# Side-chain changes in a minibinder against a Myxococcia globin

The target is a globin from Myxococcia.

Target sequence: MNDPTPPESPYLRLGKEEGIRRLVELFYQYMSELPEAATIRNMHAEDISPMEDKLTVFLTGWMGGPERYRERFGRVIIPAAHEPYPIGSAERDQWLLCMRHALDAVEAEPDLIEMLMPAFTQMAEMCRTIDD

Starting binder sequence: LREKLKQSILRQLRDIAREDPDFRPVATRAIEYVAADAPYDAIADALEDVHFGSLEVGAERIARR

A model of the two together, with the target as the first chain:
């Protein structure tokens, strides 16, 4: 029987929800610490813990884990959720910079980073609210 | 969806469909739902499929190497 094993999901490769939570915690730590990300950091409330939890459960489902975001928050049109914020190409790039640093910090394998970064780029571009 | 946001989403989906053949079927389906003013949850699911498509295509390409 010719039965190749399907590839492991990014959820499993990042260490399930606990690993994704660590990734998200580092992502927001870089957003707070990198001067290049100050603009997008200033769009966030001072207490980021609810945002960390929300992004963690979102990425968990998106990366192939349990759909905990849907269970807790329902379905979301992600671009619509960003409509109130002035997000241009600079803010998109700051988000992506922080995520790349976080992926490096958790030592994600190079091919996983190569898989994830284009997907993050497409999603972040769709969230842009300023035509620049 | 507000009209301005609807048109922004449609523009971006049309760009995706034009620029990347791997995404053309999923992006075209999402365009249909958004353009028809489908219910919120149907639009959310269709856009989620676009976002997941990038991961699924990437995973398949890596696995086939």
């Amino acid at each position: 029987m010719n039965d190749p094993t399907p590839p492991e999901s990014p959820y499993l490769r990042l260490g399930k929800e606990e690993g994704i939570r660590r990734l998200v915690e580092l992502f927001y730590q870089y957003m707070s610490e990198l001067p290049e990300a100050a603009t997008i950091r200033n769009m966030h409330a001072e207490d980021i813990s609810p945002m960390e939890d929300k992004l963690t459960v979102f990425l968990t489902g998106w990366m192939g884990g349990p759909e905990r975001y849907r269970e807790r928050f329902g379905r979301v049109i992600i671009p619509a959720a960003h409509e109130p914020y002035p997000i241009g190409s600079a803010e998109r790039d700051q988000w992506l910079l922080c995520m790349r640093h976080a992926l490096d910090a958790v030592e994600a394998e190079p091919d996983l980073i190569e898989m994830l970064m284009p997907a993050f780029t497409q999603m972040a571009e769709m969230c842009r609210t300023i035509d620049d | 969806l507000r009209e301005k946001l609807k048109q922004s989403i449609l523009r971006q989906l049309r760009d995706i469909a034009r620029e990347d053949p791997d995404f053309r079927p999923v992006a075209t389906r999402a365009i249909e739902y958004v353009a028809a003013d489908a219910p919120y949850d149907a639009i959310a699911d269709a856009l989620e499929d676009v976002h997941f498509g990038s991961l699924e295509v990437g995973a398949e390409r890596i696995a086939r190497r």

All structures and binding outcomes here are computed predictions, not measurements.

## Step 1: D45N

Once D45N is in the sequence, affinity is predicted to stay about the same. In the binder's third helix, D45 forms a salt bridge with target R75, and asparagine replaces it with a hydrogen bond. Elsewhere, binder E48 pairs with target R75, binder R65 pairs with target E114, and binder L1 meets target I77. These contacts may offset the lost charge. The starting design remains the incumbent, the best design so far.

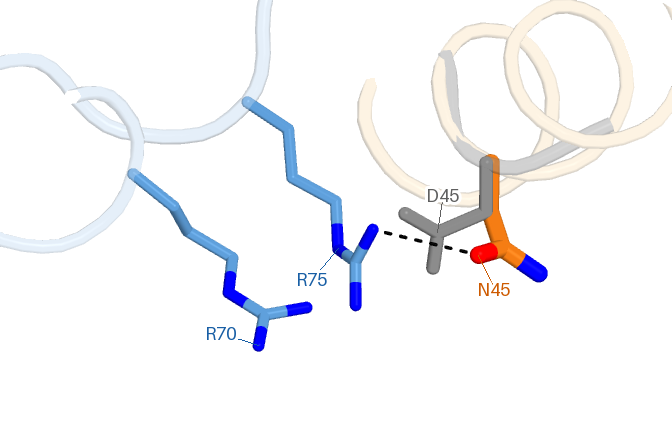
D45N beside target R70 and R75, with the old side chain gray, the new one orange and the target's residues blue. Throughout, dashed lines are the polar contacts of just the one model drawn; some don't hold up in repeat predictions, and the text doesn't count them.

## Step 2: F52K

Predicted affinity for the target improves after F52K. The phenylalanine, in the third helix, lies against target G61 and W62. Lysine keeps the contact with W62 and adds a salt bridge to target E67. Because that glutamate lies close to the binder's own E48, a positive charge here plausibly eases their repulsion. Binder S54 also gains a hydrogen bond to target Q122, and binder R65 a salt bridge to target E114. The change is kept.

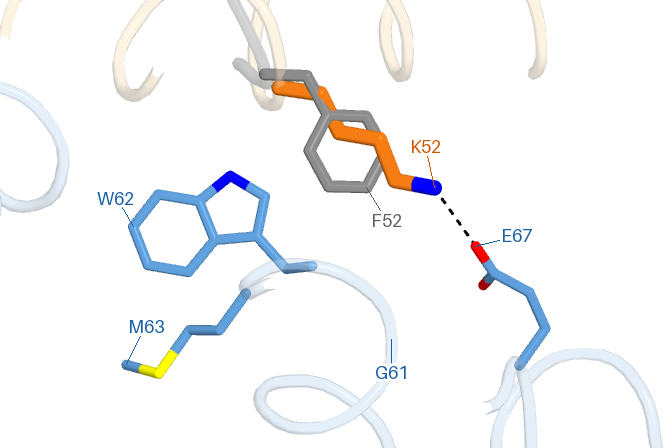
F52K with target G61, W62, M63 and E67.

## Step 3: Q12K

For Q12K, the prediction is better binding. From the first helix, glutamine rests on target E125 and M126 and hydrogen-bonds to the backbone of M126. Lysine preserves the packing and bonds to the backbone of target E125, M126 and R128. A target helix ends here, and its exposed carbonyl oxygens probably suit an ammonium group. Binder L13 comes to rest on target M126, while the bond from binder S54 to target Q122 disappears. Q12K joins the incumbent.

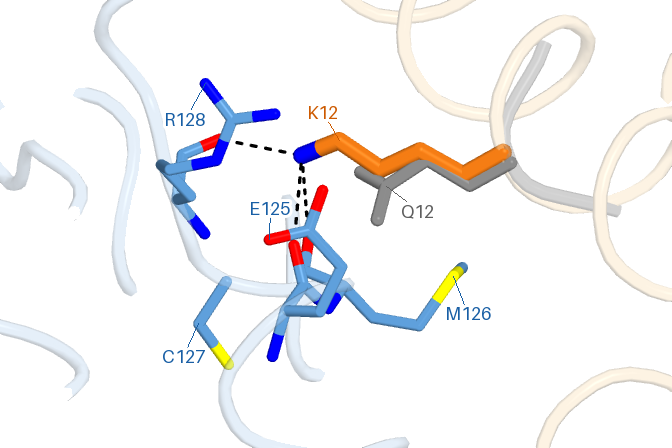
Q12K with target E125, M126, C127 and R128.

## Step 4: F23N

Carrying F23N, the modelled complex appears about as stable as the incumbent. F23, in the binder's second helix, leans on target Q122, which the smaller asparagine hardly reaches. New contacts form between binder A44 and target V76, and between binder L47 and target P79. Either they compensate or the ring contributes little. Phenylalanine stays.

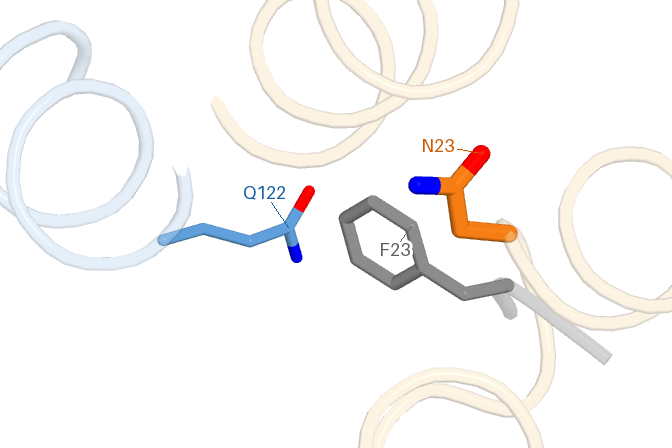
F23N with target Q122.

## Step 5: L5Y

With L5Y in the sequence, affinity is expected to be lower. Leucine in the first helix fits against target P79, A80 and E83, whereas tyrosine retains only E83. The larger, flatter side chain seems unable to settle onto the small nonpolar patch formed by the proline and alanine. The incumbent keeps L5.

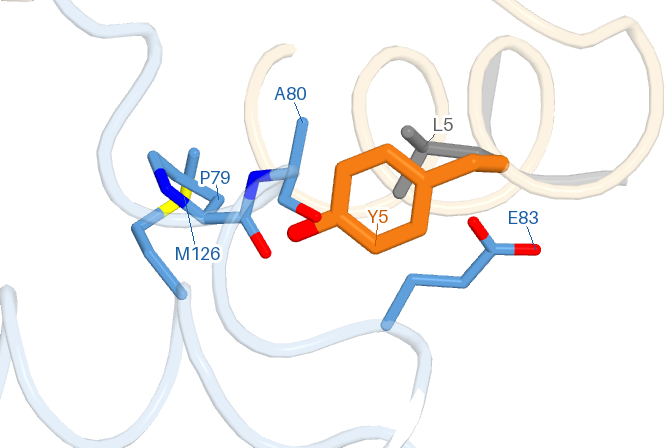
L5Y with target P79, A80, E83 and M126.

## Step 6: A59S

Computed affinity after A59S is essentially unchanged. Alanine and serine both touch target M115 from the third helix. The two are similar in size, and the added hydroxyl finds no hydrogen-bond partner on the target, which may be why it brings no advantage. The change is not carried forward.

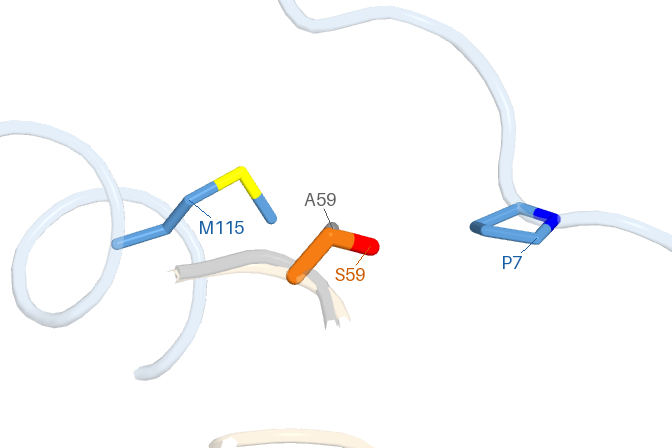
A59S with target P7 and M115.

## Step 7: L55D

For L55D, the prediction is far worse binding. Leucine in the third helix nestles against target W62 and A119. With aspartate, the binder cannot be placed reliably on the target, so its new contacts are unknown. A likely cause is the cost of stripping water from a carboxylate to set it against a nonpolar surface, compounded by the loss of leucine's packing. The binder retains L55.

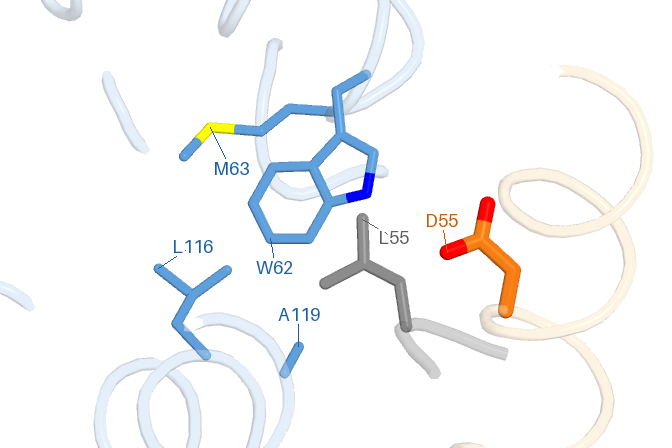
L55D, laid onto the incumbent's pose, with target W62, M63, L116 and A119.

## Step 8: K12Y

Carrying K12Y, the predicted complex appears less stable than the incumbent. Tyrosine still covers target E125 and M126, and it also touches target Q122 and bonds to its backbone. However, lysine's backbone bonds at the end of the target helix are gone, binder L13 leaves target M126, and binder I16 leaves target Q122. The ring apparently sacrifices a well-placed charge and disturbs its neighbours. Lysine stays.

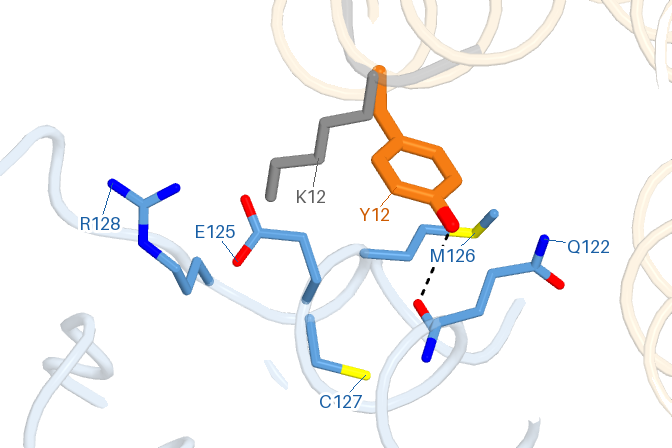
K12Y with target Q122, E125, M126, C127 and R128.

## Step 9: S54A

Once S54A is in place, affinity is predicted to be higher. Both side chains sit against target A119 from the third helix, so the contacts alone do not explain the gain. In the incumbent, serine no longer bonds to target Q122, and removing an unpaired hydroxyl may make burial easier. Alanine also generally favors a helix more than serine does. The change is carried forward.

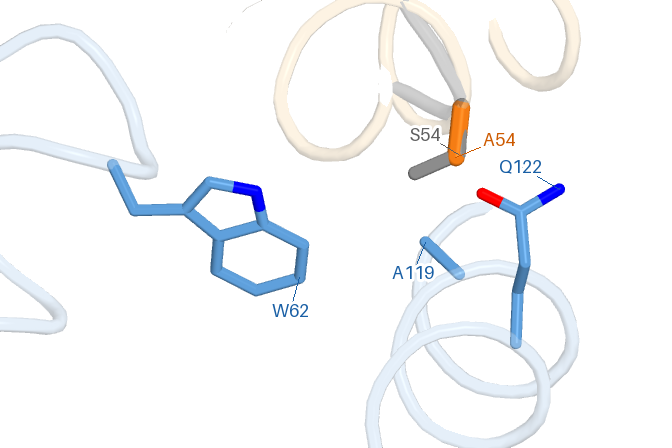
S54A with target W62, A119 and Q122.

## Step 10: A44G

Modelled affinity is reduced after A44G. This third-helix alanine only grazes target R75, V76 and I77, and glycine grazes R75 and I77. The larger shifts are nearby: binder Y40 trades target V76 for R75, and binder D41 and D45 stop packing against that arginine, although binder E48 gains a salt bridge to it. Glycine's flexibility may loosen the stretch of helix facing this target loop. Alanine is retained.

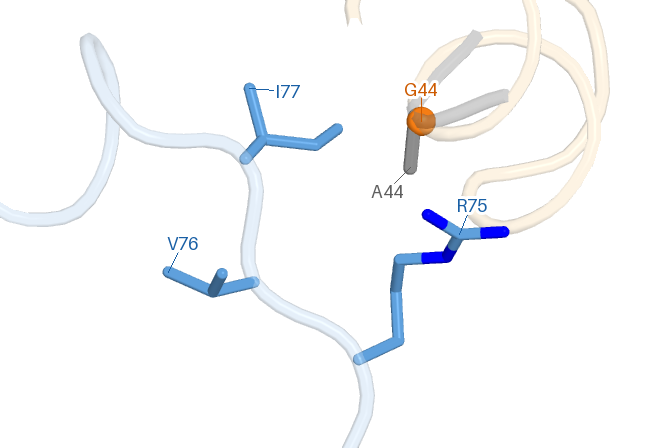
A44G with target R75, V76 and I77.

## Step 11: F23H

For F23H, the prediction is no real difference in binding. Histidine exchanges phenylalanine's packing against target Q122 for a hydrogen bond to the same residue. Such a bond must compete with water and may be worth no more than the contact it replaces. The incumbent stands.

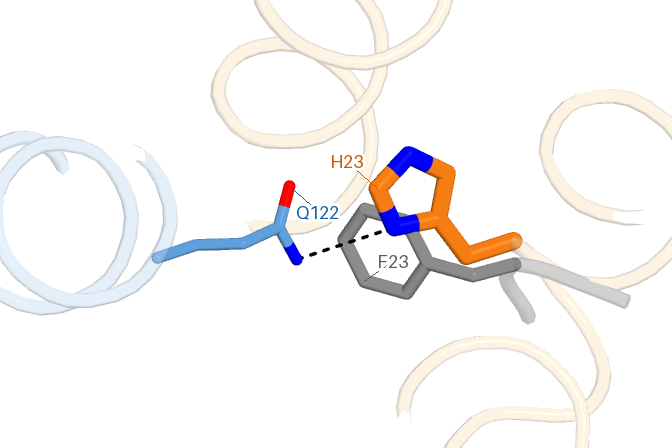
F23H with target Q122.

## Step 12: F23M

Carrying F23M, the modelled complex appears more stable than the incumbent. Methionine only brushes target Q122, where phenylalanine rests against it, and no new contact accounts for the improvement. A flexible nonpolar side chain might suit the binder's own second helix and its surroundings, but that is conjecture. M23 becomes part of the incumbent.

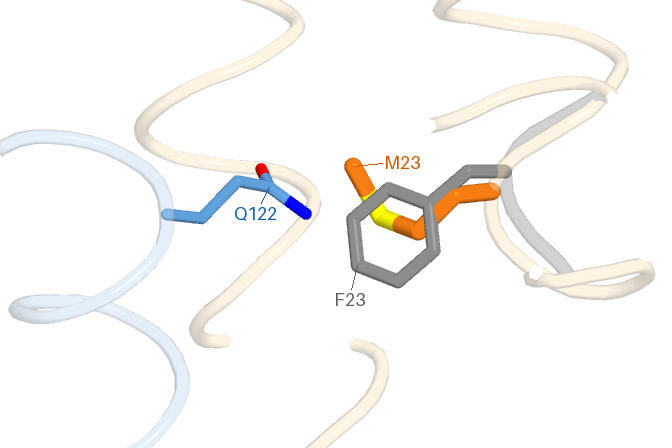
F23M with target Q122.

## Step 13: Y40R

With Y40R in the sequence, affinity is expected to hold roughly level. Tyrosine in the third helix lies on target V76 and I77 and hydrogen-bonds to the I77 backbone, while arginine keeps only the packing against I77. Possible compensation comes from binder D41, which forms a salt bridge with target R75, binder A44, which settles against the same arginine, and binder K12, which renews a backbone bond to target M126. Tyrosine stays.

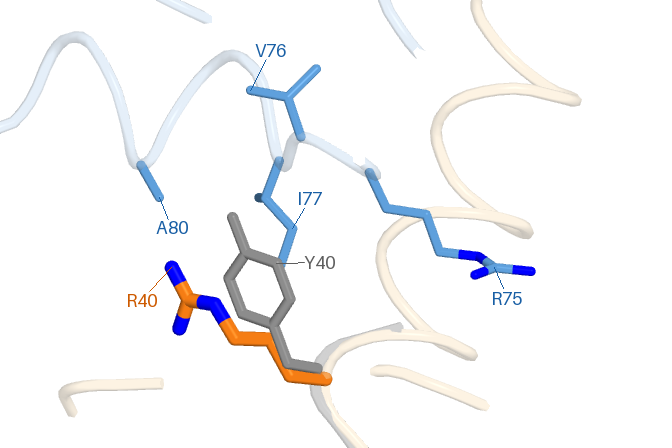
Y40R with target R75, V76, I77 and A80.

## Step 14: R11N

Predicted affinity after R11N is about the same. Arginine in the first helix forms a salt bridge with target D131, and asparagine makes no lasting contact with the target. D131 lies in a loop at the end of the target chain, where mobility and water probably make an ion pair worth little. The change is not adopted.

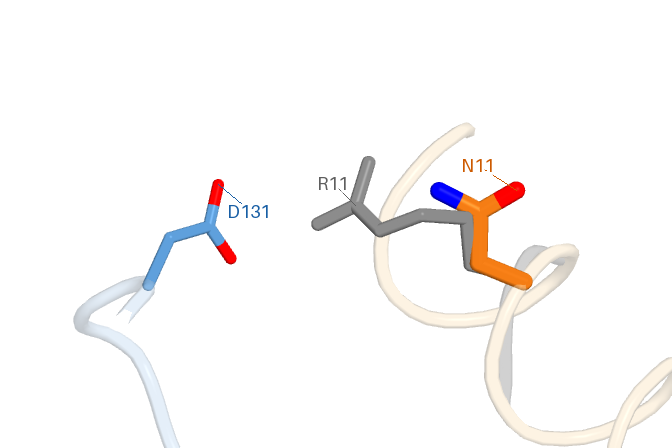
R11N with target D131.

## Step 15: L5K

For L5K, the prediction is worse binding. Lysine keeps leucine's contacts with target P79 and A80 but loses target E83, forming no salt bridge despite the opposite charge. Tyrosine and lysine thus each cover only part of the patch, which suggests that leucine's advantage is a nonpolar shape spanning all of it. The binder keeps L5.

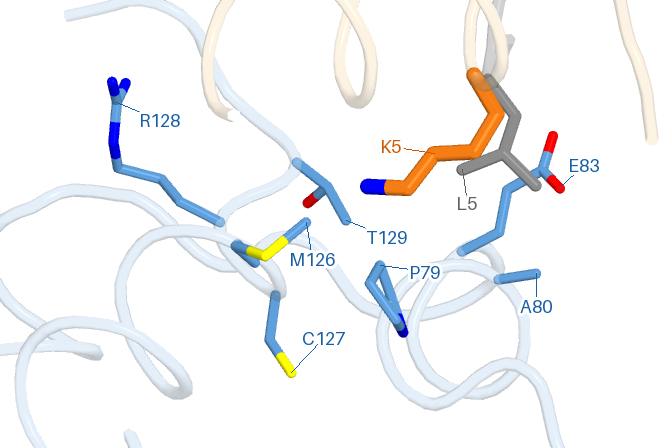
L5K with target P79, A80, E83 and M126 through T129.

## Step 16: R2S

Carrying R2S, the computed complex appears about as stable as the incumbent. R2, in the binder's opening loop, pairs with target E83 in the starting design but scarcely meets it in the incumbent. Serine makes a hydrogen bond to that glutamate. Neither arrangement seems to matter much at this presumably mobile end of the chain, and arginine stays.

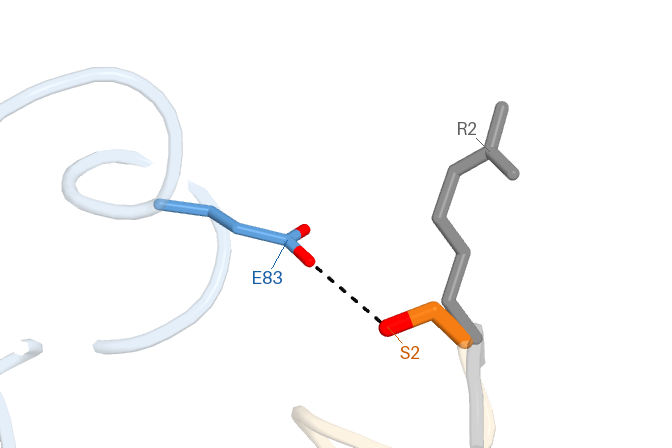
R2S with target E83.

## Step 17: M23N

Once M23N is in the sequence, affinity is predicted to be far lower. Both residues make only glancing contact with target Q122, and binder L47 gains a contact with target P79, so the interface does not explain the drop. Asparagine is level with phenylalanine in step 4, but here it is compared with the better-ranked methionine, in a binder that also carries S54A. Either difference may contribute. Methionine is retained.

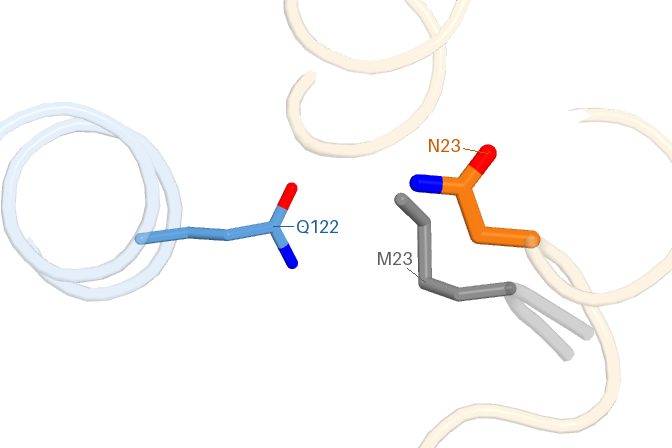
M23N with target Q122.

## The resulting design

The best design overall is the one from step 12. It carries Q12K, F23M, F52K and S54A, has a confidently modelled interface, and is predicted to bind far better than the start.

Final binder sequence: LREKLKQSILRKLRDIAREDPDMRPVATRAIEYVAADAPYDAIADALEDVHKGALEVGAERIARR

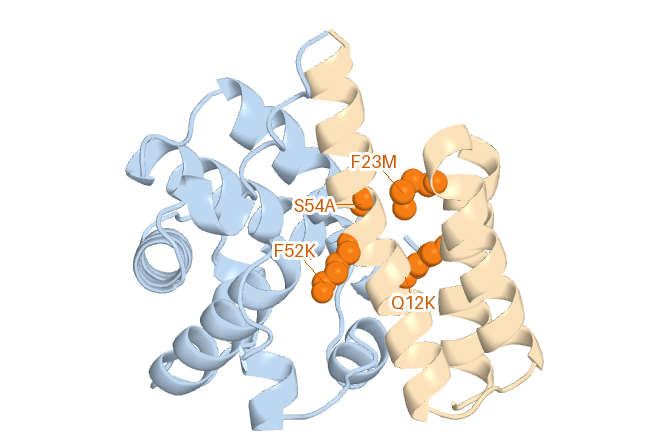
The whole final complex, with the target pale blue, the binder pale orange and the side chains that differ from the start as orange spheres.

## What this target wants from a binder

The predictions favor nonpolar side chains on two target patches. Binder L55 covers target W62, L116 and A119, with alanine preferred to serine beside it at position 54. Binder L5 spans target P79, A80 and E83. They also favor lysine at binder position 52, beside target W62 and E67, and at position 12, where it reaches the backbone of target E125 and R128. Methionine ranks best of the residues tried at binder position 23, for reasons the contacts do not reveal.

The changes tried at binder positions 2, 11, 40, 45 and 59 leave predicted binding about level, so a salt bridge or hydrogen bond is not in itself evidence that a residue matters. The choices to avoid, according to the predictions, are above all aspartate at binder position 55 and asparagine in place of M23, followed by tyrosine or lysine at 5, tyrosine at 12 and glycine at 44.